Q: What surface does the binder cover on this target, a PemK/MazF family toxin from a Bacteroidota type II toxin-antitoxin system?

The target sequence is: MLIRPVVILAETSLDITTCFITTQVQWQESTDALLTPNIINGLKKPSLIRTSKIATLSKSLVKGVLGRLTVTEIANLDTKLKLLLQIS

The starting binder, a nanobody, is: QVQLQESGGGLVQAGGSLRVSCAASGRPVSEYRVAWFRQAPGKEREFLAAMSWSGGTDYGDSVRGRFTISRDYAKNSVDLQLDGLRPEDTAVYYCAAVPKYYYGRTAEFYDYWGQGTQVTVSS

A model of the two together, with the target as the first chain:
């Protein structure tokens, strides 16, 4: 049972590809996407999407949904993923 | 802001097949998880299948093996092939979309909906 917030980057038939969300904002890297708490994302503290911390999980391990990303947060995450993966 | 329009519904005999199509405009389907639901009279909307932005698929238990979801980038559409149709498959079929990075089957979390297309299966 994994009790850790993640962002769902991709879905296959049985699995999800995720990256971790952390509240340790003091360790921000250039590829991290900063999230400020809001009603849509459901976070309670300033957080980082750590695009460099990728994991594949079974869909059966998903327990619930904290929230979703806003249009602006999606655009920023896409920018950080492009930076991480060196794609345009 | 994506707009969705279903097509391909109609009357078909039991055991027959039908293809319903969800045409998207305004934004590419690749930016969304696009799902098909259906609603029979007096029932809740039922999840059938979804096509993820990454190309992955998700099927509801009641339709696994009979329905096939596919995506057509040229038409900007997500289609559902309905095979082995039964009278209990009679319903309005709805297309819905939610922006990436969401995974789920719950109708309440989908932001954009088409108007629905009627599928009627006669015995």
């Amino acid at each position: 049972m994994l009790i850790r917030p993640v962002v769902i980057l991709a879905e296959t038939s049985l699995d999800i590809t995720t990256c971790f969300i952390t509240t340790q904002v003091q360790w921000q890297e250039s590829t991290d996407a900063l999230l400020t708490p809001n009603i849509i994302n459901g976070l309670k503290k300033p957080s980082l999407i750590r695009t460099s911390k990728i994991a594949t999980l079974s869909k059966s391990l998903v327990k619930g949904v904290l929230g979703r990303l806003t249009v602006t947060e999606i655009a920023n995450l896409d920018t950080k993923l492009k930076l991480l993966l060196q794609i345009s | 802001q994506v707009q969705l329009q279903e097509s391909g519904g109609g009357l078909v005999q039991a055991g027959g097949s039908l293809r319903v199509s969800c045409a998207a405009s305004g934004r590419p389907v690749s930016e969304y998880r696009v799902a098909w639901f259906r609603q029979a009279p007096g029932k809740e909307r039922e999840f059938l299948a979804a096509m993820s932005w990454s190309g992955g698929t998700d099927y509801g238990d009641s339709v696994r093996g009979r329905f096939t979801i596919s995506r057509d980038y040229a038409k900007n559409s997500v289609d559902l092939q309905l095979d082995g149709l039964r009278p209990e498959d009679t319903a309005v079929y709805y297309c819905a979309a939610v922006p990436k990075y969401y995974y789920g089957r719950t109708a309440e979390f989908y932001d954009y909906w088409g108007q629905g297309t009627q599928v009627t299966v006669s015995s």

A: It covers the target strand from Val7 to Glu11, the loop residues Val65 and Arg68, and helical positions including Lys59, Ile74, Leu77 and Asp78. The binder's CDR1 and CDR2 loops gather around target Glu11, while CDR3 spreads across the rest. Numbering is sequential along each chain, with no antibody scheme. Every structure and outcome here is computed, and none is measured.

Q: The starting design is our first reference. Its Ser54, in CDR2, touches target Ala10 and hydrogen-bonds to the Glu11 backbone. Would Ser54 to Tyr be an upgrade?

A: No, a large predicted downgrade. The variant has no reliable pose, so its contacts are unknown. The ring may be too bulky beside the strand.

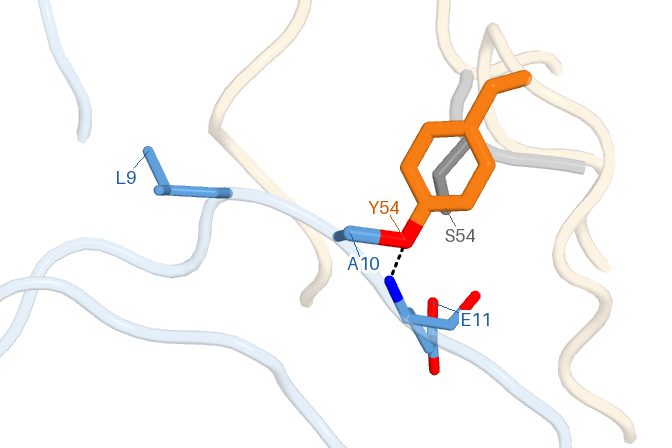
Ser54 to Tyr near target Leu9, Ala10 and Glu11, with the old side chain gray, the new one orange and target residues blue. Here and below, any dashes link polar atoms that lie close in one sampled model; the text follows the consensus of the predictions, so the two can differ.

Q: In CDR3, Val98 touches target Arg68, while Lys100 touches target Ile74 and forms a salt bridge with Asp78. How do Val98 to Ser and Lys100 to Trp change binding?

A: They sharply erode predicted binding. No dependable pose emerges. Losing the charge pair or adding a large ring could be responsible, but neither substitution is tested alone.

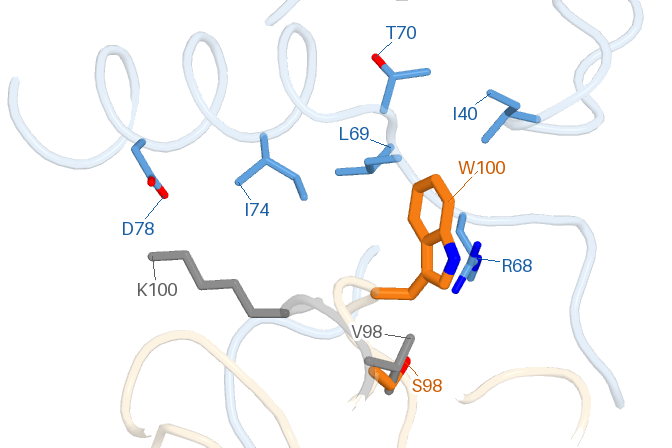
Val98 to Ser and Lys100 to Trp, overlaid on the reference pose near target Arg68, Ile74 and Asp78.

Q: CDR3's Tyr102 lies against target Val65 and Arg68, and binder Thr106 makes no lasting contact. Would Tyr102 to Phe with Thr106 to Asn compromise the hold?

A: Unlikely; the hold is predicted to tighten, and this becomes the reference. Phe102 keeps both partners. That patch may prefer a ring without a polar hydroxyl, though this pair alone cannot assign the credit.

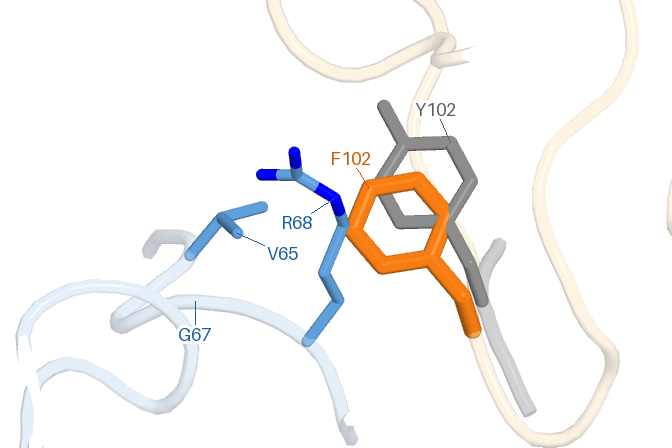
Tyr102 to Phe beside target Val65, Gly67 and Arg68.

Q: The backbone of CDR2's Thr57 hydrogen-bonds to target Lys59. CDR3's Tyr101 nestles among target Ile8, Leu9, Leu69, Ile74 and Leu77 and hydrogen-bonds to Asp78. Do Thr57 to Ile and Tyr101 to Trp strengthen or weaken the complex?

A: They greatly weaken the modelled complex. Trp101 keeps its hydrogen bond and reaches target Leu81 but leaves Ile8, while Ile57 only grazes the target. The larger ring may fit poorly, or CDR2 may be displaced.

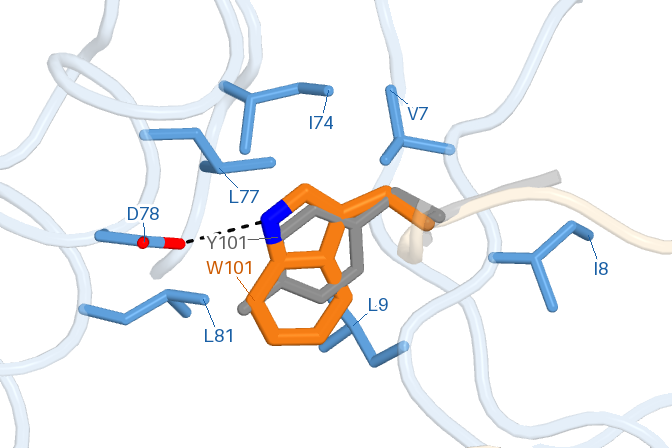
Tyr101 to Trp among target Ile8, Leu9, Ile74, Leu77, Asp78 and Leu81.

Q: CDR2's Ser52 touches target Glu11, and CDR3's Tyr103 spans target Ile8, Glu11, Ile16, Lys59 and Val62. Would Ser52 to His with Tyr103 to Asn be an upgrade?

A: No, a steep computed downgrade. His52 adds target Ala10, Asn103 retains only target Ile8, and binder Trp53 loses both those partners. Histidine may crowd its neighbor, though the missing ring could also matter.

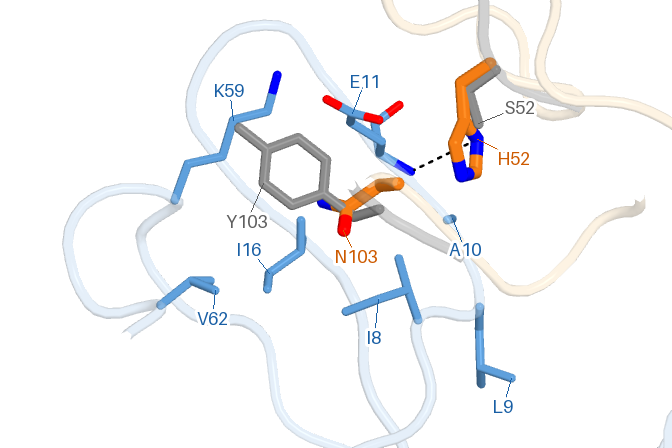
Ser52 to His and Tyr103 to Asn near target Ile8, Ala10, Glu11 and Lys59.

Q: Binder Ser52 touches target Glu11, and Gly56 in CDR2 shares a backbone hydrogen bond with it. What do Ser52 to Ala and Gly56 to Lys do?

A: They erode predicted binding. Ala52 has no stable contact, and Lys56 rests on target Glu11 and Thr12 without the backbone bond. Binder Trp53 loses its packing along the strand, suggesting that the loop sits differently.

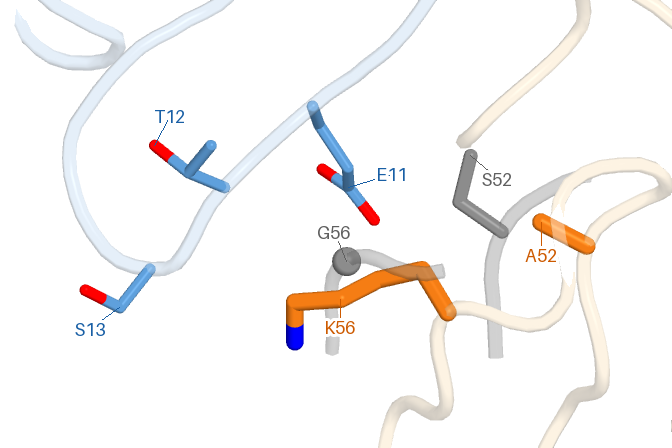
Ser52 to Ala and Gly56 to Lys beside target Glu11, Thr12 and Ser13.

Q: With binder Ser52 on target Glu11 and CDR3's Phe109 on target Val65, would Ser52 to Phe and Phe109 to Leu compromise the hold?

A: Yes, severely, in the prediction. Phe52 still touches Glu11, and the Leu109 backbone bonds to target Arg68, but binder Ser54 and Gly56 lose their hydrogen bonds to the strand. Bulk at position 52 may pry CDR2 away.

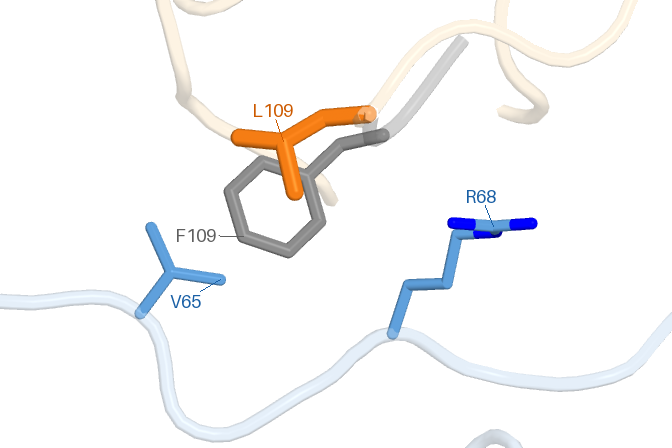
Phe109 to Leu near target Val65 and Arg68.

Q: Binder Tyr103 covers that broad target patch around Ile8, Ile16 and Val62. Does Tyr103 to Thr strengthen or weaken the complex?

A: It is predicted to do neither, so the reference stays. Threonine keeps only target Ile8 and Glu11. The ring's other contacts may be dispensable, or offset as binder Ser52 regains a hydrogen bond to Glu11.

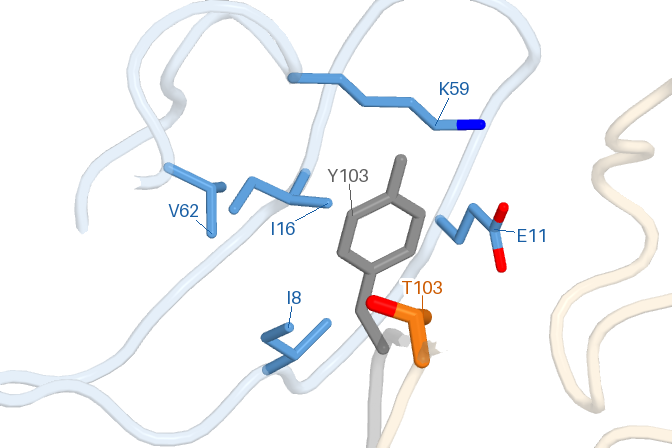
Tyr103 to Thr among target Ile8, Glu11, Ile16, Lys59 and Val62.

Q: Binder Tyr101 fills the hydrophobic site beside target Asp78, and Phe109 meets target Val65. Suppose the substitutions are Tyr101 to Ser and Phe109 to Asn. An upgrade?

A: No, a major predicted downgrade. Ser101 hydrogen-bonds to the backbone of target Ile8, and the Asn109 backbone to target Arg68, but the packing of both rings is gone. Emptying the hydrophobic site is a plausible cause.

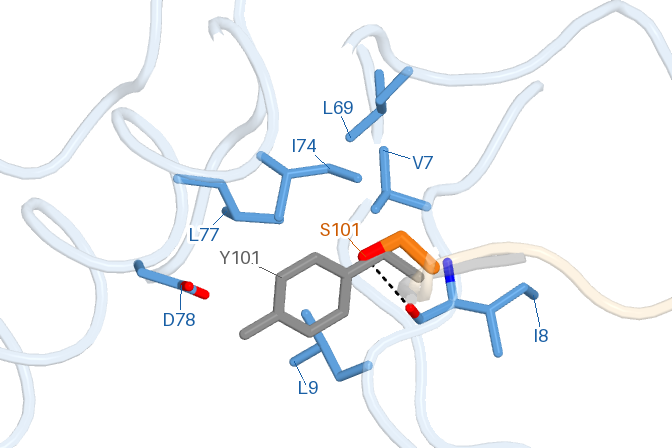
Tyr101 to Ser among target Ile8, Leu9, Leu69, Ile74, Leu77 and Asp78.

Q: CDR1's Arg33 forms a salt bridge with target Glu11, whose backbone bonds to binder Ser54. How do Arg33 to Lys and Ser54 to Val change binding?

A: They leave predicted binding about as it is, and neither is kept. Lysine preserves the bridge, while valine touches target Ala10 without the hydrogen bond. A new bond from binder Ser52 to the Glu11 backbone may compensate.

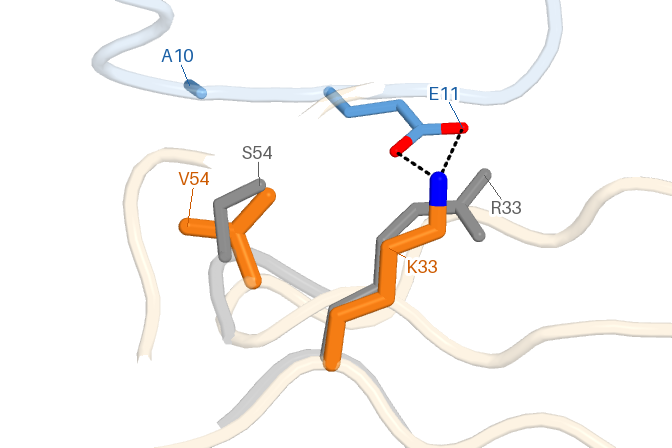
Arg33 to Lys and Ser54 to Val beside target Ala10 and Glu11.

Q: Would Arg33 to Lys alone, at that same bridge to target Glu11, compromise the hold?

A: Unlikely; the modelled hold stays about the same, and the reference is unchanged. The bridge persists, so either positive side chain seems to serve.

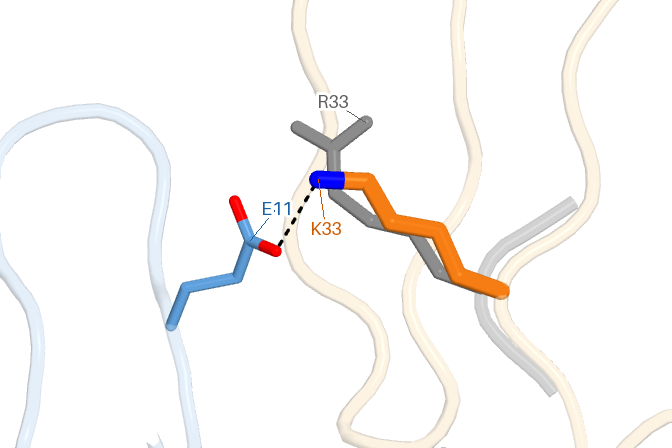
Arg33 to Lys beside target Glu11.

Q: Binder Ser52 touches target Glu11, and CDR2's Trp53 lies along target Ile8, Leu9 and Ala10, bonding to the Leu9 backbone. Do Ser52 to Arg and Trp53 to Leu strengthen or weaken the complex?

A: They weaken it greatly in the prediction. Arg52 gains a salt bridge to Glu11 but approaches the target's positive Lys59, and Leu53 has no lasting contact. The new bridge apparently cannot make up for repulsion, crowding or the missing indole ring.

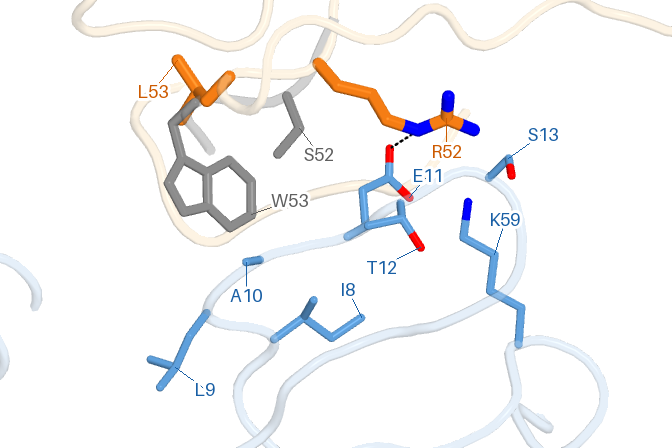
Ser52 to Arg and Trp53 to Leu near target Ile8 through Ser13 and Lys59.

Q: CDR3's Asp111 forms a salt bridge with target Arg68. Would Asp111 to Pro be an upgrade?

A: Yes, a predicted upgrade, and it becomes the reference. Proline rests against Arg68 in place of the charge pair. It may stiffen the loop, and a salt bridge can be worth little when water competes for both charges.

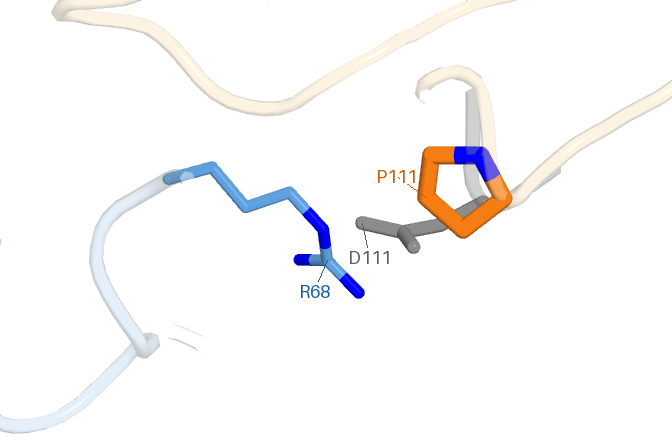
Asp111 to Pro beside target Arg68.

Q: Binder Phe109 still leans on target Val65. How does Phe109 to Gln change binding?

A: It leaves computed binding roughly as is and is not carried forward. Glutamine only brushes Val65, suggesting that this contact contributes little.

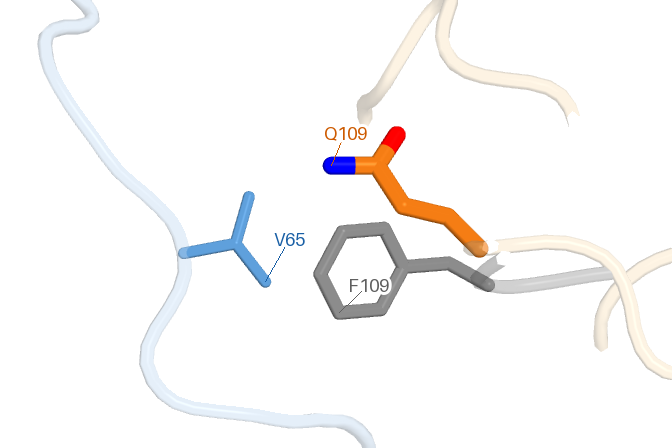
Phe109 to Gln beside target Val65.

Q: Binder Ser54 meets target Ala10 and the Glu11 backbone, while Tyr103 covers target Ile8, Glu11, Ile16, Lys59 and Val62. Would Ser54 to Asn with Tyr103 to Phe compromise the hold?

A: Unlikely; the hold is expected to tighten, making this the reference. Both new residues keep the old partners, so the contacts do not explain the gain. Shedding a hydroxyl might suit the partly hydrophobic patch, but either substitution could be responsible.

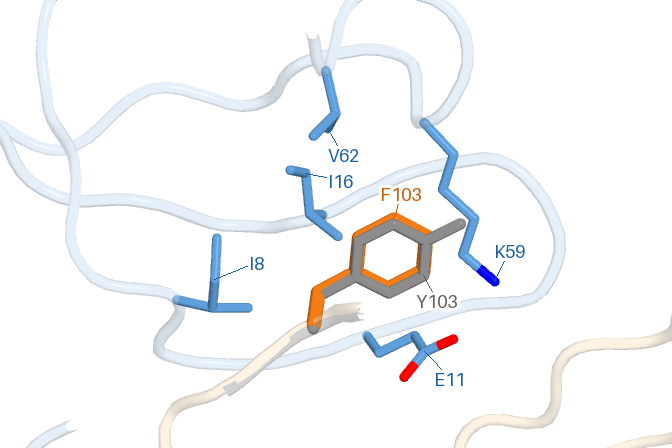
Tyr103 to Phe among target Ile8, Glu11, Ile16, Lys59 and Val62.

Q: Binder Phe102 sits against target Val65 and Arg68. Does reverting Phe102 to Tyr strengthen or weaken the complex?

A: It weakens the modelled complex. Tyrosine keeps Val65 but loses Arg68 in this setting. This isolates the hydroxyl and supports a preference for the plain ring.

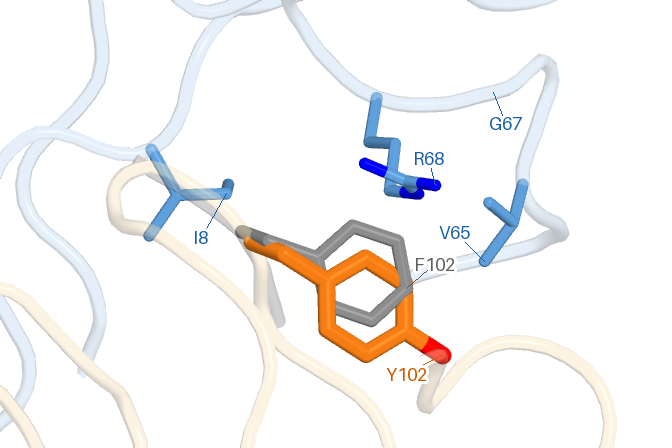
Phe102 to Tyr near target Ile8, Val65, Gly67 and Arg68.

Q: Binder Ser52 now hydrogen-bonds to target Glu11, and CDR3's Pro99 skims target Arg68 and Ile74. Would Ser52 to His with Pro99 to Asp be an upgrade?

A: No, a large computed downgrade. His52 keeps the bond and adds target Ala10, and Asp99 touches Ile74. Binder Trp53 again loses target Ile8 and Ala10, which suggests crowding by histidine, though removing proline may also loosen CDR3.

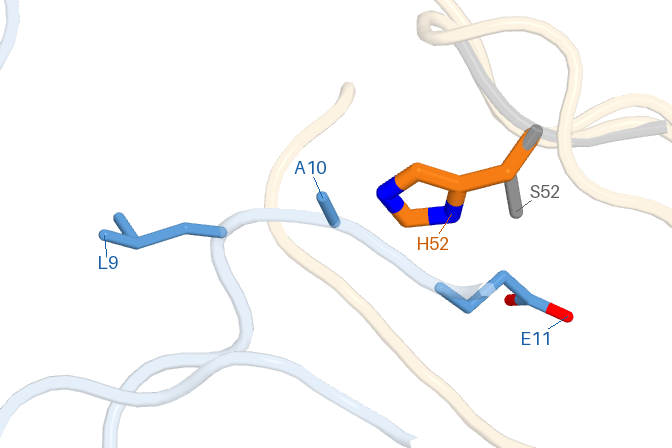
Ser52 to His beside target Leu9, Ala10 and Glu11.

Q: Binder Lys100 touches target Ile74 and pairs with Asp78, while Pro111 rests on target Arg68. What do Lys100 to Pro and Pro111 to Asp do to binding?

A: They are predicted to erode it. Pro100 keeps Ile74 but loses the salt bridge, and Asp111 recovers its bridge to Arg68. Undoing the helpful Pro111 may be explanation enough, so the cost of losing lysine is unclear.

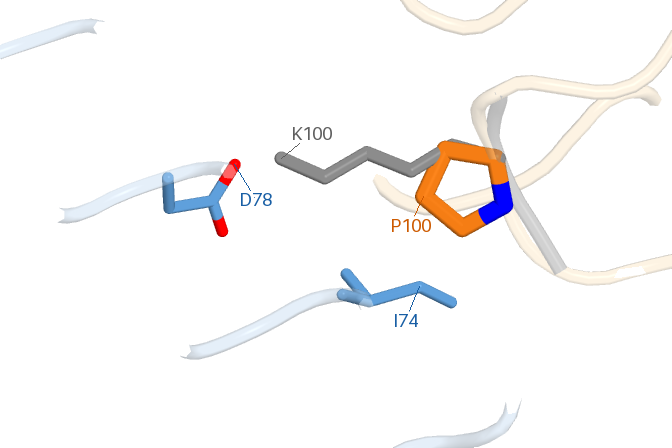
Lys100 to Pro near target Ile74 and Asp78.

Q: Binder Asn54 touches target Ala10 and bonds to the Glu11 backbone, and Phe109 touches target Val65. Would Asn54 to Tyr with Phe109 to Leu compromise the hold?

A: Yes, the predicted hold suffers badly. Tyr54 keeps its contacts and Leu109 only grazes the target, while binder Ser52 loses target Glu11 and binder Trp53 loses target Ile8. Tyrosine is the likelier culprit, since it also fares poorly alone and position 109 tolerates glutamine.

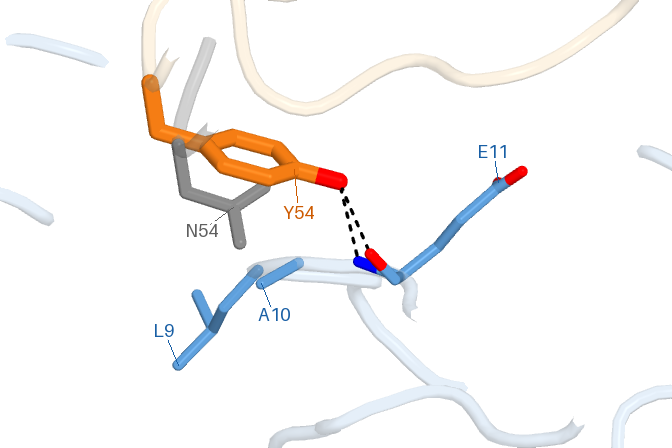
Asn54 to Tyr beside target Leu9, Ala10 and Glu11.

Q: Which design comes out best overall?

A: The one carrying Ser54 to Asn, Tyr102 to Phe, Tyr103 to Phe, Thr106 to Asn and Asp111 to Pro. It is predicted to bind far better than the start, with a confidently modelled interface.

Its sequence is: QVQLQESGGGLVQAGGSLRVSCAASGRPVSEYRVAWFRQAPGKEREFLAAMSWNGGTDYGDSVRGRFTISRDYAKNSVDLQLDGLRPEDTAVYYCAAVPKYFFGRNAEFYPYWGQGTQVTVSS

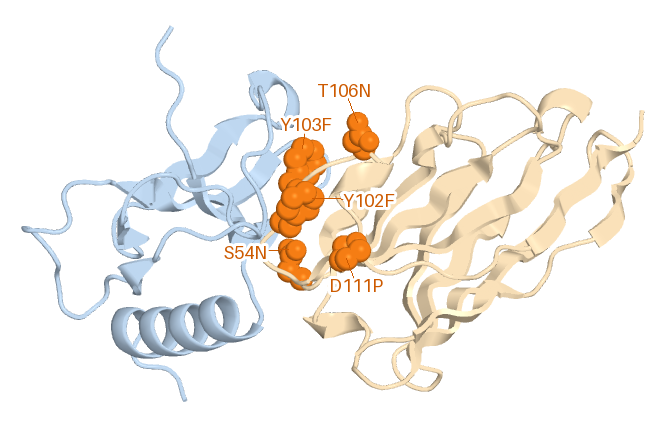
The whole final complex, with the target pale blue, the binder pale orange and side chains that differ from the start as orange spheres.

Q: What does this target want from a binder?

A: Along the target strand, the predictions favor a positive residue, Arg or Lys, at binder position 33 to meet target Glu11. They also favor binder Trp53 lying against the strand between compact neighbors, Ser52 and Asn54.

In CDR3, they favor Tyr101 in the hydrophobic site, bonded to target Asp78, with binder Lys100 alongside. Binder Phe102 and Pro111, both against target Arg68, each have support from a single substitution. Binder Phe103 is favored together with Asn54, though positions 103 and 109 each tolerate a smaller polar residue.

The predictions argue against bulk at binder position 52, tyrosine at 54, and replacing Trp53 or Tyr101, although most of that evidence comes from paired substitutions.